Antibody mutations against a bacterial MerR-type domain

The surface covered by the antibody lay mostly near the N-terminus of its target, a bacterial HTH merR-type domain-containing protein. It consisted of an exposed strand, neighbouring hydrophobic side chains and helices bearing arginines. All structures and binding effects described here were inferred by computation, not observed in experiments.

Target sequence: MAIEEHVYFISVAARMLGMHPQTLRKYERLGLVQPSRTIGSMRLYSRDELARLKVIKRLVDDGGVNLAGVQRLLSVAEALQRIRALMRDQSLSARDARRLGQEMDDLLQMLGFD

Starting antibody Fv: VH: QVQLQESGPGLVKPSETLSLTCTVSGGSVSSDDYFWGWIRQPPGKGLEWIGSIYNGRSTYYNPSLKSRVTISVDTSKNQFSLKMNSMTAADTAVYYCARAVPLALDVKTGALNMYFDYWGQGTLVTVSS VL: QSALTQPPSVSGAPGQRVAISCTGSSANIGAGNFVHWYQQLPRTAPKLLIYGNDNRPSGVPDRFSGSQSGTSASLVITGLQPEDEADYFCQSVDSDRNIYVFGTGTKVTVL

Structure prediction before any mutation:
């Protein structure tokens, strides 16, 4: 798919997310996001990185999770996503894979991932 | 708030060099977040991008003007400048300096999408013998 | 000439709606590049009005809106006010030549 046609610079990424650029820089220093760099080391945010930042913002703003907790929850979510990818390997019956996938989706949704 | 102000001569003779300076206040020309550009507007006509500079080092020019344009930065005065050689009557225009905000980079083409959020007042430059 | 094409003028009475088109090509707007809009009051510098197709900077009234489709973009002014009488320019980037291109300009007259 051609969904990833643009990467966004920090000022616009922050505005799109309703955040301050300094908050995005803080999250990078803490290892919560890792934007790529170009043109004199300008930060570039992909669609995936914007989605990750949206999740972080929901965990902090709505969930009241401190940033150390956010780091831990993001690691759990990444592990769940890897497990979901392995389940698509067709080694399970289609019904069992569907059920396990749905339970993984429910856990990811509880963590703030859509 | 960022403010930009152009300064320089309003009259230039044909074949001579135009030299304009833009003074920036409320921000830094050395910022990693912005480009600094020159745009001109012939009387009663549209806008033409001349060129931009990033971080006092990387310059980008309209290919139609590239052979006779130089943009530079003086960080100690918080200024950036335009020099344009070999002026002709066709170069008579209002010259604007502006801050450019990078919005997005197109992954496939490498196109850098930018918009100009703060502009100077403009200075009319007339090329006349 | 690589200008984006705009109608030379549009007009409307106070309170009415006007729309300004900005027509490009497959090399600029049609390449998926963003469109920005500037308002230029008489004898003044352009002022940013819309960026990234449809975003209003702080201080721009919500009666100004932008959109993009295909190789074209549109600026719409609703509730037209006398102070909206100005020239309006669109702008994008040309992917083939890597230059910033402006529209030909539209004069909005308030009747």
């Amino acid at each position: 798919m051609a969904i990833e046609e643009h990467v966004y610079f920090i000022s616009v990424a922050a505005r799109m997310l309703g955040m301050h650029p300094q908050t995005l820089r803080k999250y990078e220093r803490l290892g919560l996001v890792q934007p790529s760099r170009t043109i004199g080391s300008m930060r570039l945010y992909s669609r995936d990185e914007l989605a990750r930042l949206k999740v972080i913002k929901r965990l902090v703003d709505d969930g009241g999770v401190n940033l150390a907790g956010v780091q831990r929850l993001l690691s759990v979510a990444e592990a769940l996503q890897r497990i979901r990818a392995l389940m698509r390997d067709q080694s399970l019956s289609a019904r069992d894979a569907r059920r396990l996938g749905q339970e993984m989706d429910d856990l990811l949704q509880m963590l703030g991932f859509d | 708030q960022v403010q930009l102000q152009e300064s320089g001569p309003g009259l230039v003779k044909p074949s001579e060099t135009l030299s304009l300076t833009c003074t920036v206040s409320g921000g830094s020309v050395s910022s990693d977040d912005y480009f600094w550009g020159w745009i001109r507007q012939p009387p009663g006509k549209g806008l033409e991008w001349i060129g931009s500079i990033y971080n006092g080092r990387s310059t980008y020019y309209n290919p139609s003007l590239k052979s006779r344009v130089t943009i530079s930065v003086d960080t100690s005065k918080n200024q950036f400048s335009l020099k344009m050689n070999s002026m002709t009557a066709a170069d008579t225009a209002v010259y604007y300096c502006a801050r450019a905000v990078p919005l997005a980079l197109d992954v496939k083409t490498g196109a850098l999408n930018m918009y100009f959020d703060y502009w100077g007042q403009g200075t009319l430059v007339t090329v006349s013998s | 000439q690589s200008a984006l094409t705009q109608p030379p003028s549009v007009s409307g009475a106070p309170g009415q709606r006007v729309a300004i088109s900005c027509t490009g090509s497959s090399a600029n707007i049609g390449a998926g590049n963003f469109v920005h809009w500037y308002q230029q009051l008489p004898r003044t510098a352009p002022k940013l009005l819309i960026y990234g197709n449809d975003n209003r900077p702080s201080g721009v009234p919500d009666r100004f809106s932008g959109s993009q489709s295909g190789t074209s973009a549109s600026l719409v002014i609703t509730g037209l006010q006398p102070e909206d009488e100005a020239d309006y320019f669109c702008q994008s980037v040309d992917s083939d030549r890597n230059i910033y291109v402006f529209g030909t300009g539209t004069k909005v007259t308030v009747l």

Numbering is sequential along each chain. Initially, the heavy-chain CDR-H3 loop ran along the target's strand, making backbone hydrogen bonds to Glu5, Val7 and Phe9. Heavy-chain Phe35 and Tyr54 covered target Met42, while the light chain reached target His6 and Arg15. Each round was compared with the parent, meaning the best design up to that point.

Round 1 introduced heavy-chain Leu103Val/Ala104Gly/Leu105Val in CDR-H3. Leu103 had touched target Tyr8 and Val12, Ala104 target His6 and Tyr8, and Leu105 target Val7, Phe9 and Leu44. The variant was predicted to bind more weakly than the parent and was dropped. It could not be placed reliably on the target. Shrinking all three side chains probably removed hydrophobic contact, and glycine may have loosened the loop.

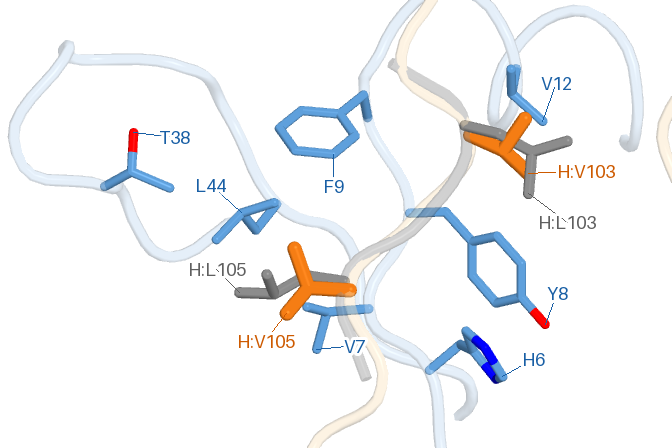
Heavy-chain Leu103Val and Leu105Val near target Val7, Tyr8, Phe9, Val12 and Leu44, with old side chains gray, new ones orange and target residues blue. The close-ups each come from a single predicted structure, whose polar contacts are dashed; the discussion ignores those that don't recur across predictions.

Round 2 paired heavy-chain Leu103Asp, beside target Tyr8 and Val12, with light-chain Tyr51Arg. That framework tyrosine had leaned against target Arg15 and hydrogen-bonded to it. Engagement was expected to be severely impaired, so the parent stayed. No dependable complex emerged, though an arginine facing Arg15 would plausibly be repelled.

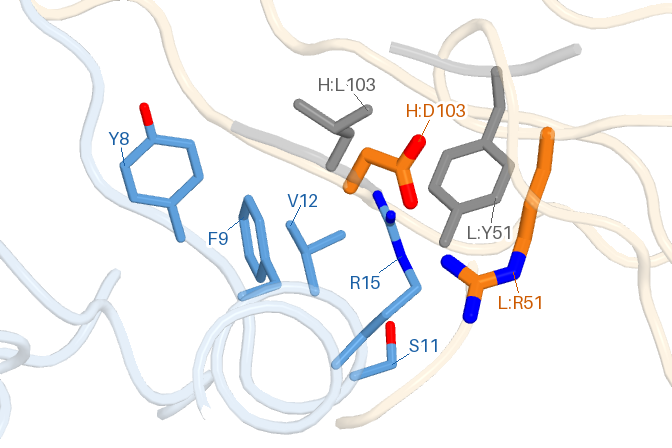
Heavy-chain Leu103Asp and light-chain Tyr51Arg near target Tyr8, Phe9, Val12 and Arg15.

Round 3 combined heavy-chain Ala104Leu, against target His6 and Tyr8, with light-chain Tyr51Met, against target Arg15. The predicted change in binding was a decrease, and neither mutation was kept. The binding geometry was uncertain. Leucine may have crowded the strand, and methionine could not reproduce the tyrosine's hydroxyl bond.

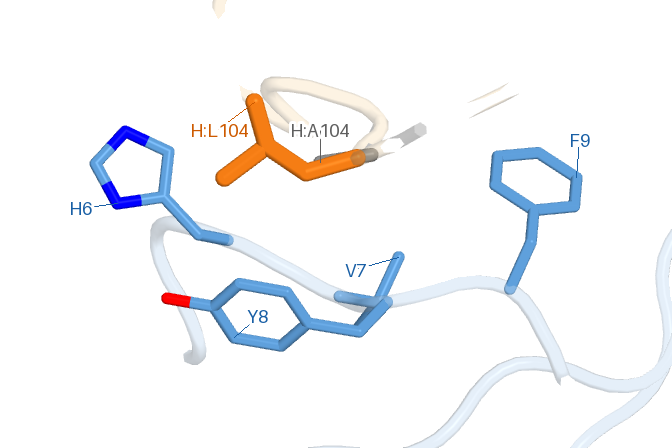
Heavy-chain Ala104Leu beside target His6, Val7, Tyr8 and Phe9.

Round 4 tested heavy-chain Asp117Glu, at a CDR-H3 position with no consistent target contact. Predicted affinity rose, and the variant became the parent. Glu117 formed a salt bridge with target Arg15, presumably helped by its extra methylene. The gain came even though heavy-chain Arg99 now sat near the similarly charged Arg15 and heavy-chain Tyr54 lost contact with target Ile39.

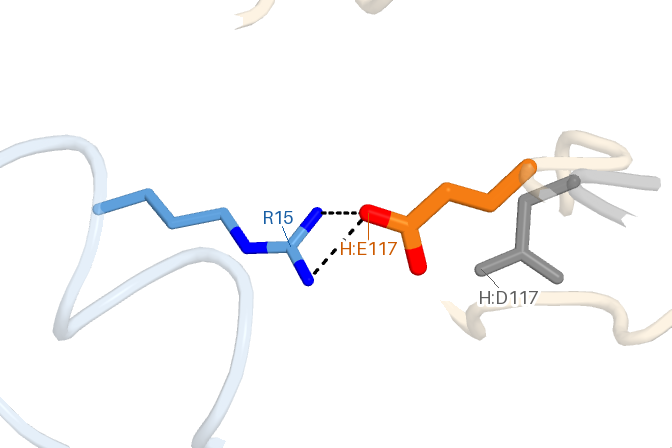
Heavy-chain Asp117Glu with target Arg15.

Round 5 made heavy-chain Leu103Ile/Tyr115Ser. Leu103 had touched target Tyr8 and Val12, while Tyr115, also in CDR-H3, had covered Val12 and hydrogen-bonded to target Arg15. The change seemed to hurt modelled binding and was discarded. Ile103 retained Val12 and the backbone bond to target Phe9 but lost Tyr8. Ser115 made no lasting contact, and the heavy-chain Glu117 salt bridge disappeared. Any of these losses could have contributed.

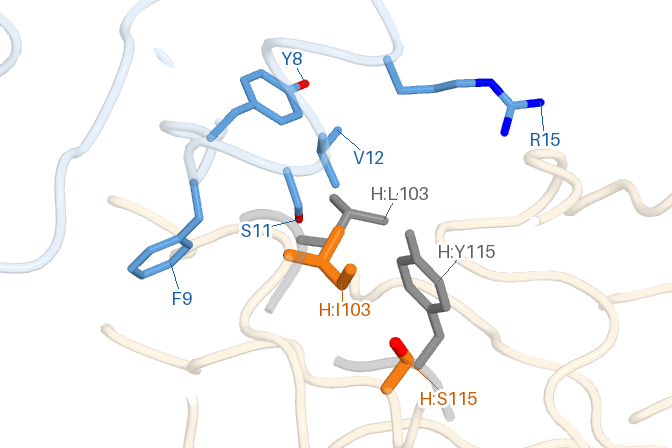
Heavy-chain Leu103Ile/Tyr115Ser near target Tyr8, Phe9, Val12 and Arg15.

Round 6 tried heavy-chain Leu103Asp alone, again replacing the leucine beside target Tyr8 and Val12. This variant was computed to bind more weakly, leaving the parent in place. Asp103 held Val12 and the backbone bond to target Phe9. However, it lost Tyr8, and heavy-chain Asp106 and Val107 came away from target His6. A regained hydrogen bond from light-chain Tyr51 to target Arg15 apparently did not offset the looser fit in this parent.

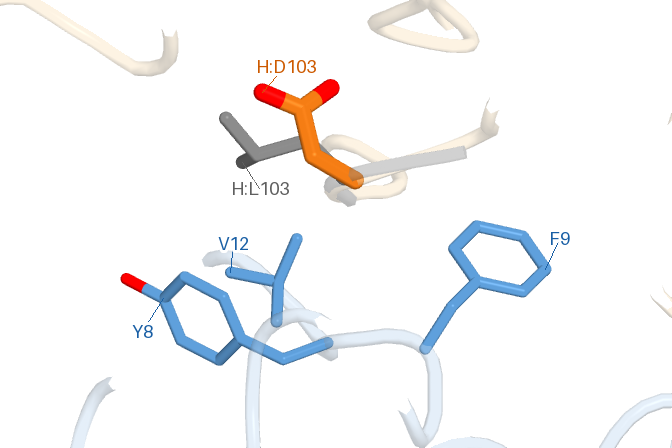
Heavy-chain Leu103Asp beside target Tyr8, Phe9 and Val12.

Round 7 introduced heavy-chain Tyr115Asp, replacing the ring that met target Val12 and Arg15. Engagement was predicted to be impaired, and the mutation was set aside. Asp115 formed a salt bridge with Arg15 but no longer covered Val12, and heavy-chain Leu103 lost target Tyr8. This suggested that hydrophobic cover was worth more here than another charge pair.

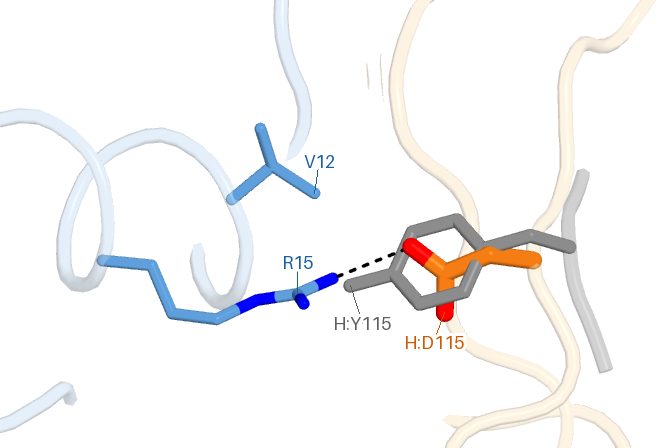
Heavy-chain Tyr115Asp with target Val12 and Arg15.

Round 8 joined heavy-chain Leu105Phe to light-chain Gly32Ala in CDR-L1. Leu105 had rested among target Val7, Phe9 and Leu44, and the Gly32 backbone had hydrogen-bonded to target His6. The computed result was a large decrease in binding, so the parent was retained. No trustworthy arrangement was found. The ring may have been too bulky, or alanine may have strained a backbone shape that suited glycine.

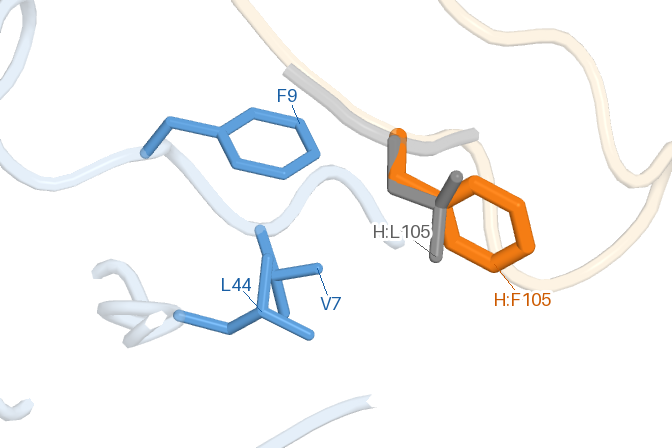
Heavy-chain Leu105Phe near target Val7, Phe9 and Leu44.

Round 9 made heavy-chain Leu103Asp/Leu105Ile/Tyr115Phe. The leucines had lain along the target's strand, reaching Val12 and Leu44 respectively, and the tyrosine had met target Val12 and Arg15. Modelled affinity rose, and all three mutations entered the new parent. Asp103 and Ile105 preserved the backbone bonds to target Phe9 and Val7. Ile105 still touched Phe9 and Leu44, and Phe115 covered Val12 without bonding to Arg15.

The contacts did not explain this gain, since some were lost and none were added. Isoleucine's preference for extended backbones may have helped. Leu103Asp had been unfavorable alone, so it was either offset by its companions or better suited to their presence.

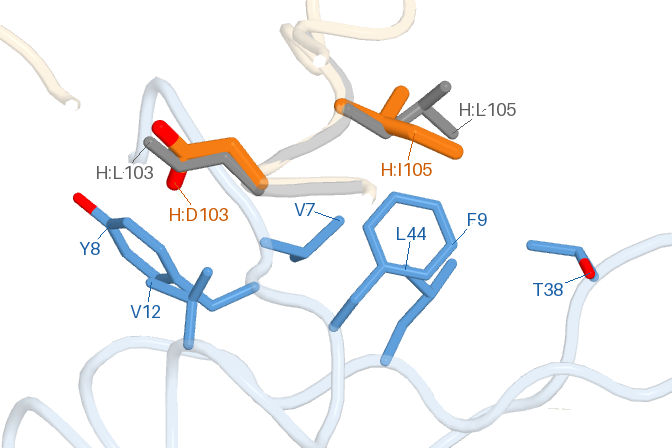
Heavy-chain Leu103Asp and Leu105Ile near target Val7, Tyr8, Phe9, Val12 and Leu44.

Round 10 tested heavy-chain Tyr54Asn/Asp103Pro. Tyr54 in CDR-H2 had covered target Met42, while Asp103 had touched target Val12 and paired with the Phe9 backbone. The change appeared to hurt predicted binding badly and was dropped. The complex could not be modelled with confidence. Proline lacks an amide hydrogen and may have disrupted strand pairing, while asparagine offers methionine little hydrophobic surface.

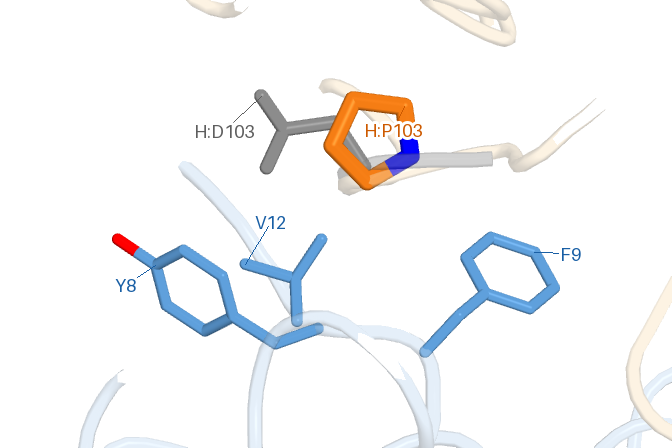
Heavy-chain Asp103Pro beside target Tyr8, Phe9 and Val12.

Round 11 introduced heavy-chain Val101Tyr/Ile105Trp/Asp106Thr, all in CDR-H3. Val101 had grazed target Ser11, Val12 and Arg15, Ile105 had sat against target Phe9 and Leu44, and Asp106 had brushed target Glu5 and His6. The variant was predicted to bind far more weakly than the parent, which stayed. Its placement was unresolved, but the large rings may have overfilled the space beneath the loop.

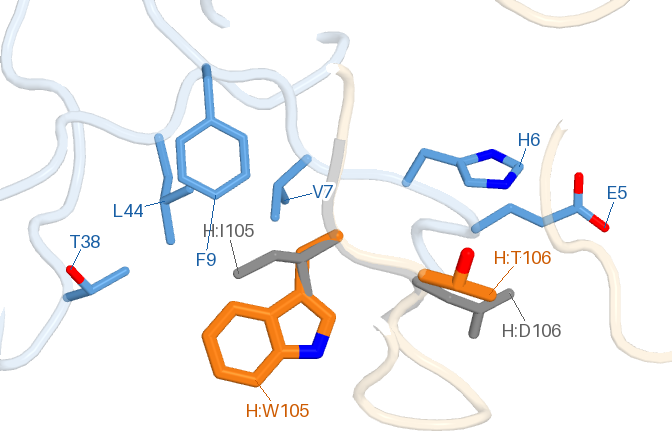
Heavy-chain Ile105Trp and Asp106Thr near target Glu5, His6, Val7, Phe9 and Leu44.

Round 12 combined heavy-chain Val101Tyr with light-chain Gly32Pro/Tyr51Met. Val101 and Tyr51 had only skimmed the target around Val12 and Arg15, whereas Gly32 had bonded to target His6. Engagement was expected to suffer greatly, and nothing was carried forward. With no reliable structure, crowding by tyrosine and distortion of CDR-L1 by proline remained only possibilities.

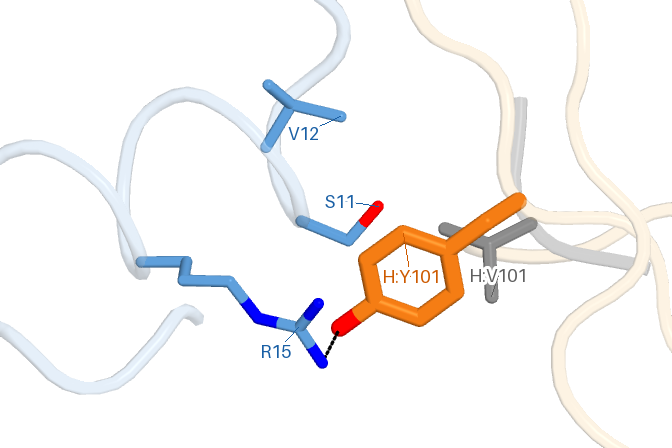
Heavy-chain Val101Tyr near target Ser11, Val12 and Arg15.

Round 13 made heavy-chain Asp33Asn/Ile105Val/Glu117Asp. Asp33 in CDR-H1 and Glu117 had formed salt bridges with target Arg25 and Arg15 respectively, and Ile105 had touched target Phe9 and Leu44. The predicted change was a steep decrease in binding, and the parent stood. Asn33 made only a hydrogen bond to Arg25, and Val105 no longer reached Leu44. Asp117 kept the Arg15 bridge, so the other mutations were the likelier causes.

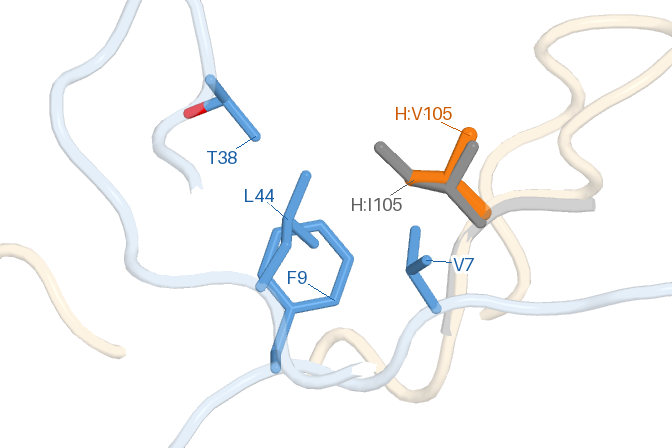
Heavy-chain Ile105Val near target Val7, Phe9, Thr38 and Leu44.

Round 14 tried heavy-chain Asp33Leu/Phe115Leu, replacing the partner of target Arg25 and the ring over target Val12. Computed affinity fell, and the pair was discarded. Both leucines made only glancing contact. Heavy-chain Asp32 took over the Arg25 salt bridge and heavy-chain Val101 settled against target Arg15, but these shifts apparently did not compensate.

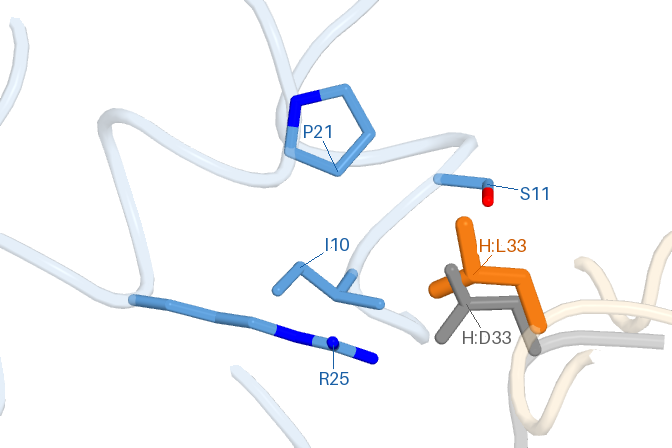
Heavy-chain Asp33Leu near target Ile10, Ser11, Pro21 and Arg25.

Round 15 introduced heavy-chain Asp106Asn/Leu112Arg in CDR-H3. Asp106 had lightly touched target Glu5 and His6, and Leu112 had lain against target Phe9. The change seemed to help modelled binding, and this variant became the parent. Asn106 remained peripheral, Arg112 kept the Phe9 contact, and heavy-chain Val107 now reached target Glu4. Making the loop more positive may have suited the acidic Glu4 and Glu5, although neither mutation was tested alone.

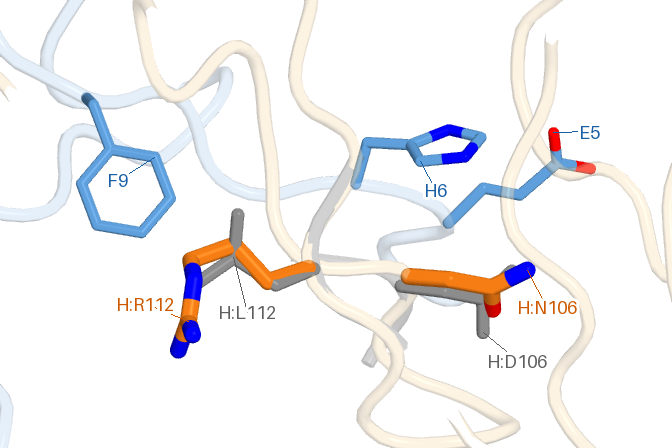
Heavy-chain Asp106Asn/Leu112Arg near target Glu5, His6 and Phe9.

Round 16 tested heavy-chain Val107Ile, where valine had touched the target from Glu4 through Val7. The two designs were predicted to bind about equally, so the parent was kept. Ile107 preserved the backbone bond to Glu5 and its contacts except the one with Glu4, suggesting that the extra carbon was tolerated but added little.

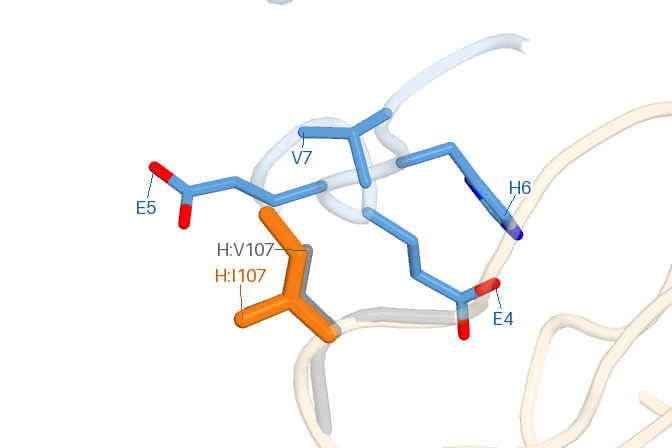
Heavy-chain Val107Ile beside target Glu4, Glu5, His6 and Val7.

The best design overall came from round 15. It carried heavy-chain Leu103Asp/Leu105Ile/Asp106Asn/Leu112Arg/Tyr115Phe/Asp117Glu with an unchanged light chain. Its interface was modelled confidently, and it was predicted to bind far better than the starting antibody.

Final antibody Fv: VH: QVQLQESGPGLVKPSETLSLTCTVSGGSVSSDDYFWGWIRQPPGKGLEWIGSIYNGRSTYYNPSLKSRVTISVDTSKNQFSLKMNSMTAADTAVYYCARAVPDAINVKTGARNMFFEYWGQGTLVTVSS VL: QSALTQPPSVSGAPGQRVAISCTGSSANIGAGNFVHWYQQLPRTAPKLLIYGNDNRPSGVPDRFSGSQSGTSASLVITGLQPEDEADYFCQSVDSDRNIYVFGTGTKVTVL

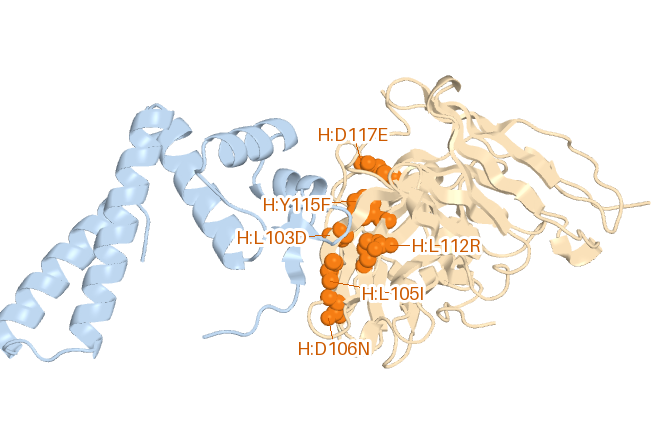
The whole final complex, with the target pale blue, the antibody pale orange and side chains that differ from the start as orange spheres.

For this target, the predictions favored a CDR-H3 whose backbone paired with target Glu5, Val7 and Phe9 through heavy-chain positions 107, 105 and 103. On the heavy chain, they favored isoleucine or leucine at 105 to reach target Phe9 and Leu44, valine or isoleucine at 107, and an aromatic ring at 115 over target Val12. Acidic heavy-chain residues at 33 and 117 matched target Arg25 and Arg15, with glutamate preferred at 117. Asn106 and Arg112 together suited the loop near the target's acidic N-terminus. The best design also retained heavy-chain Ala104 against the strand, the heavy-chain aromatics over target Met42, and light-chain Gly32 at target His6.

The predictions disfavored giving up the ring at heavy-chain 115, even for a salt bridge. Other changes to avoid, though seen only in combinations, were large rings at heavy-chain 101 or 105, valine at 105, proline at 103, loss of the charge at 33, and replacement of light-chain Gly32 or Tyr51.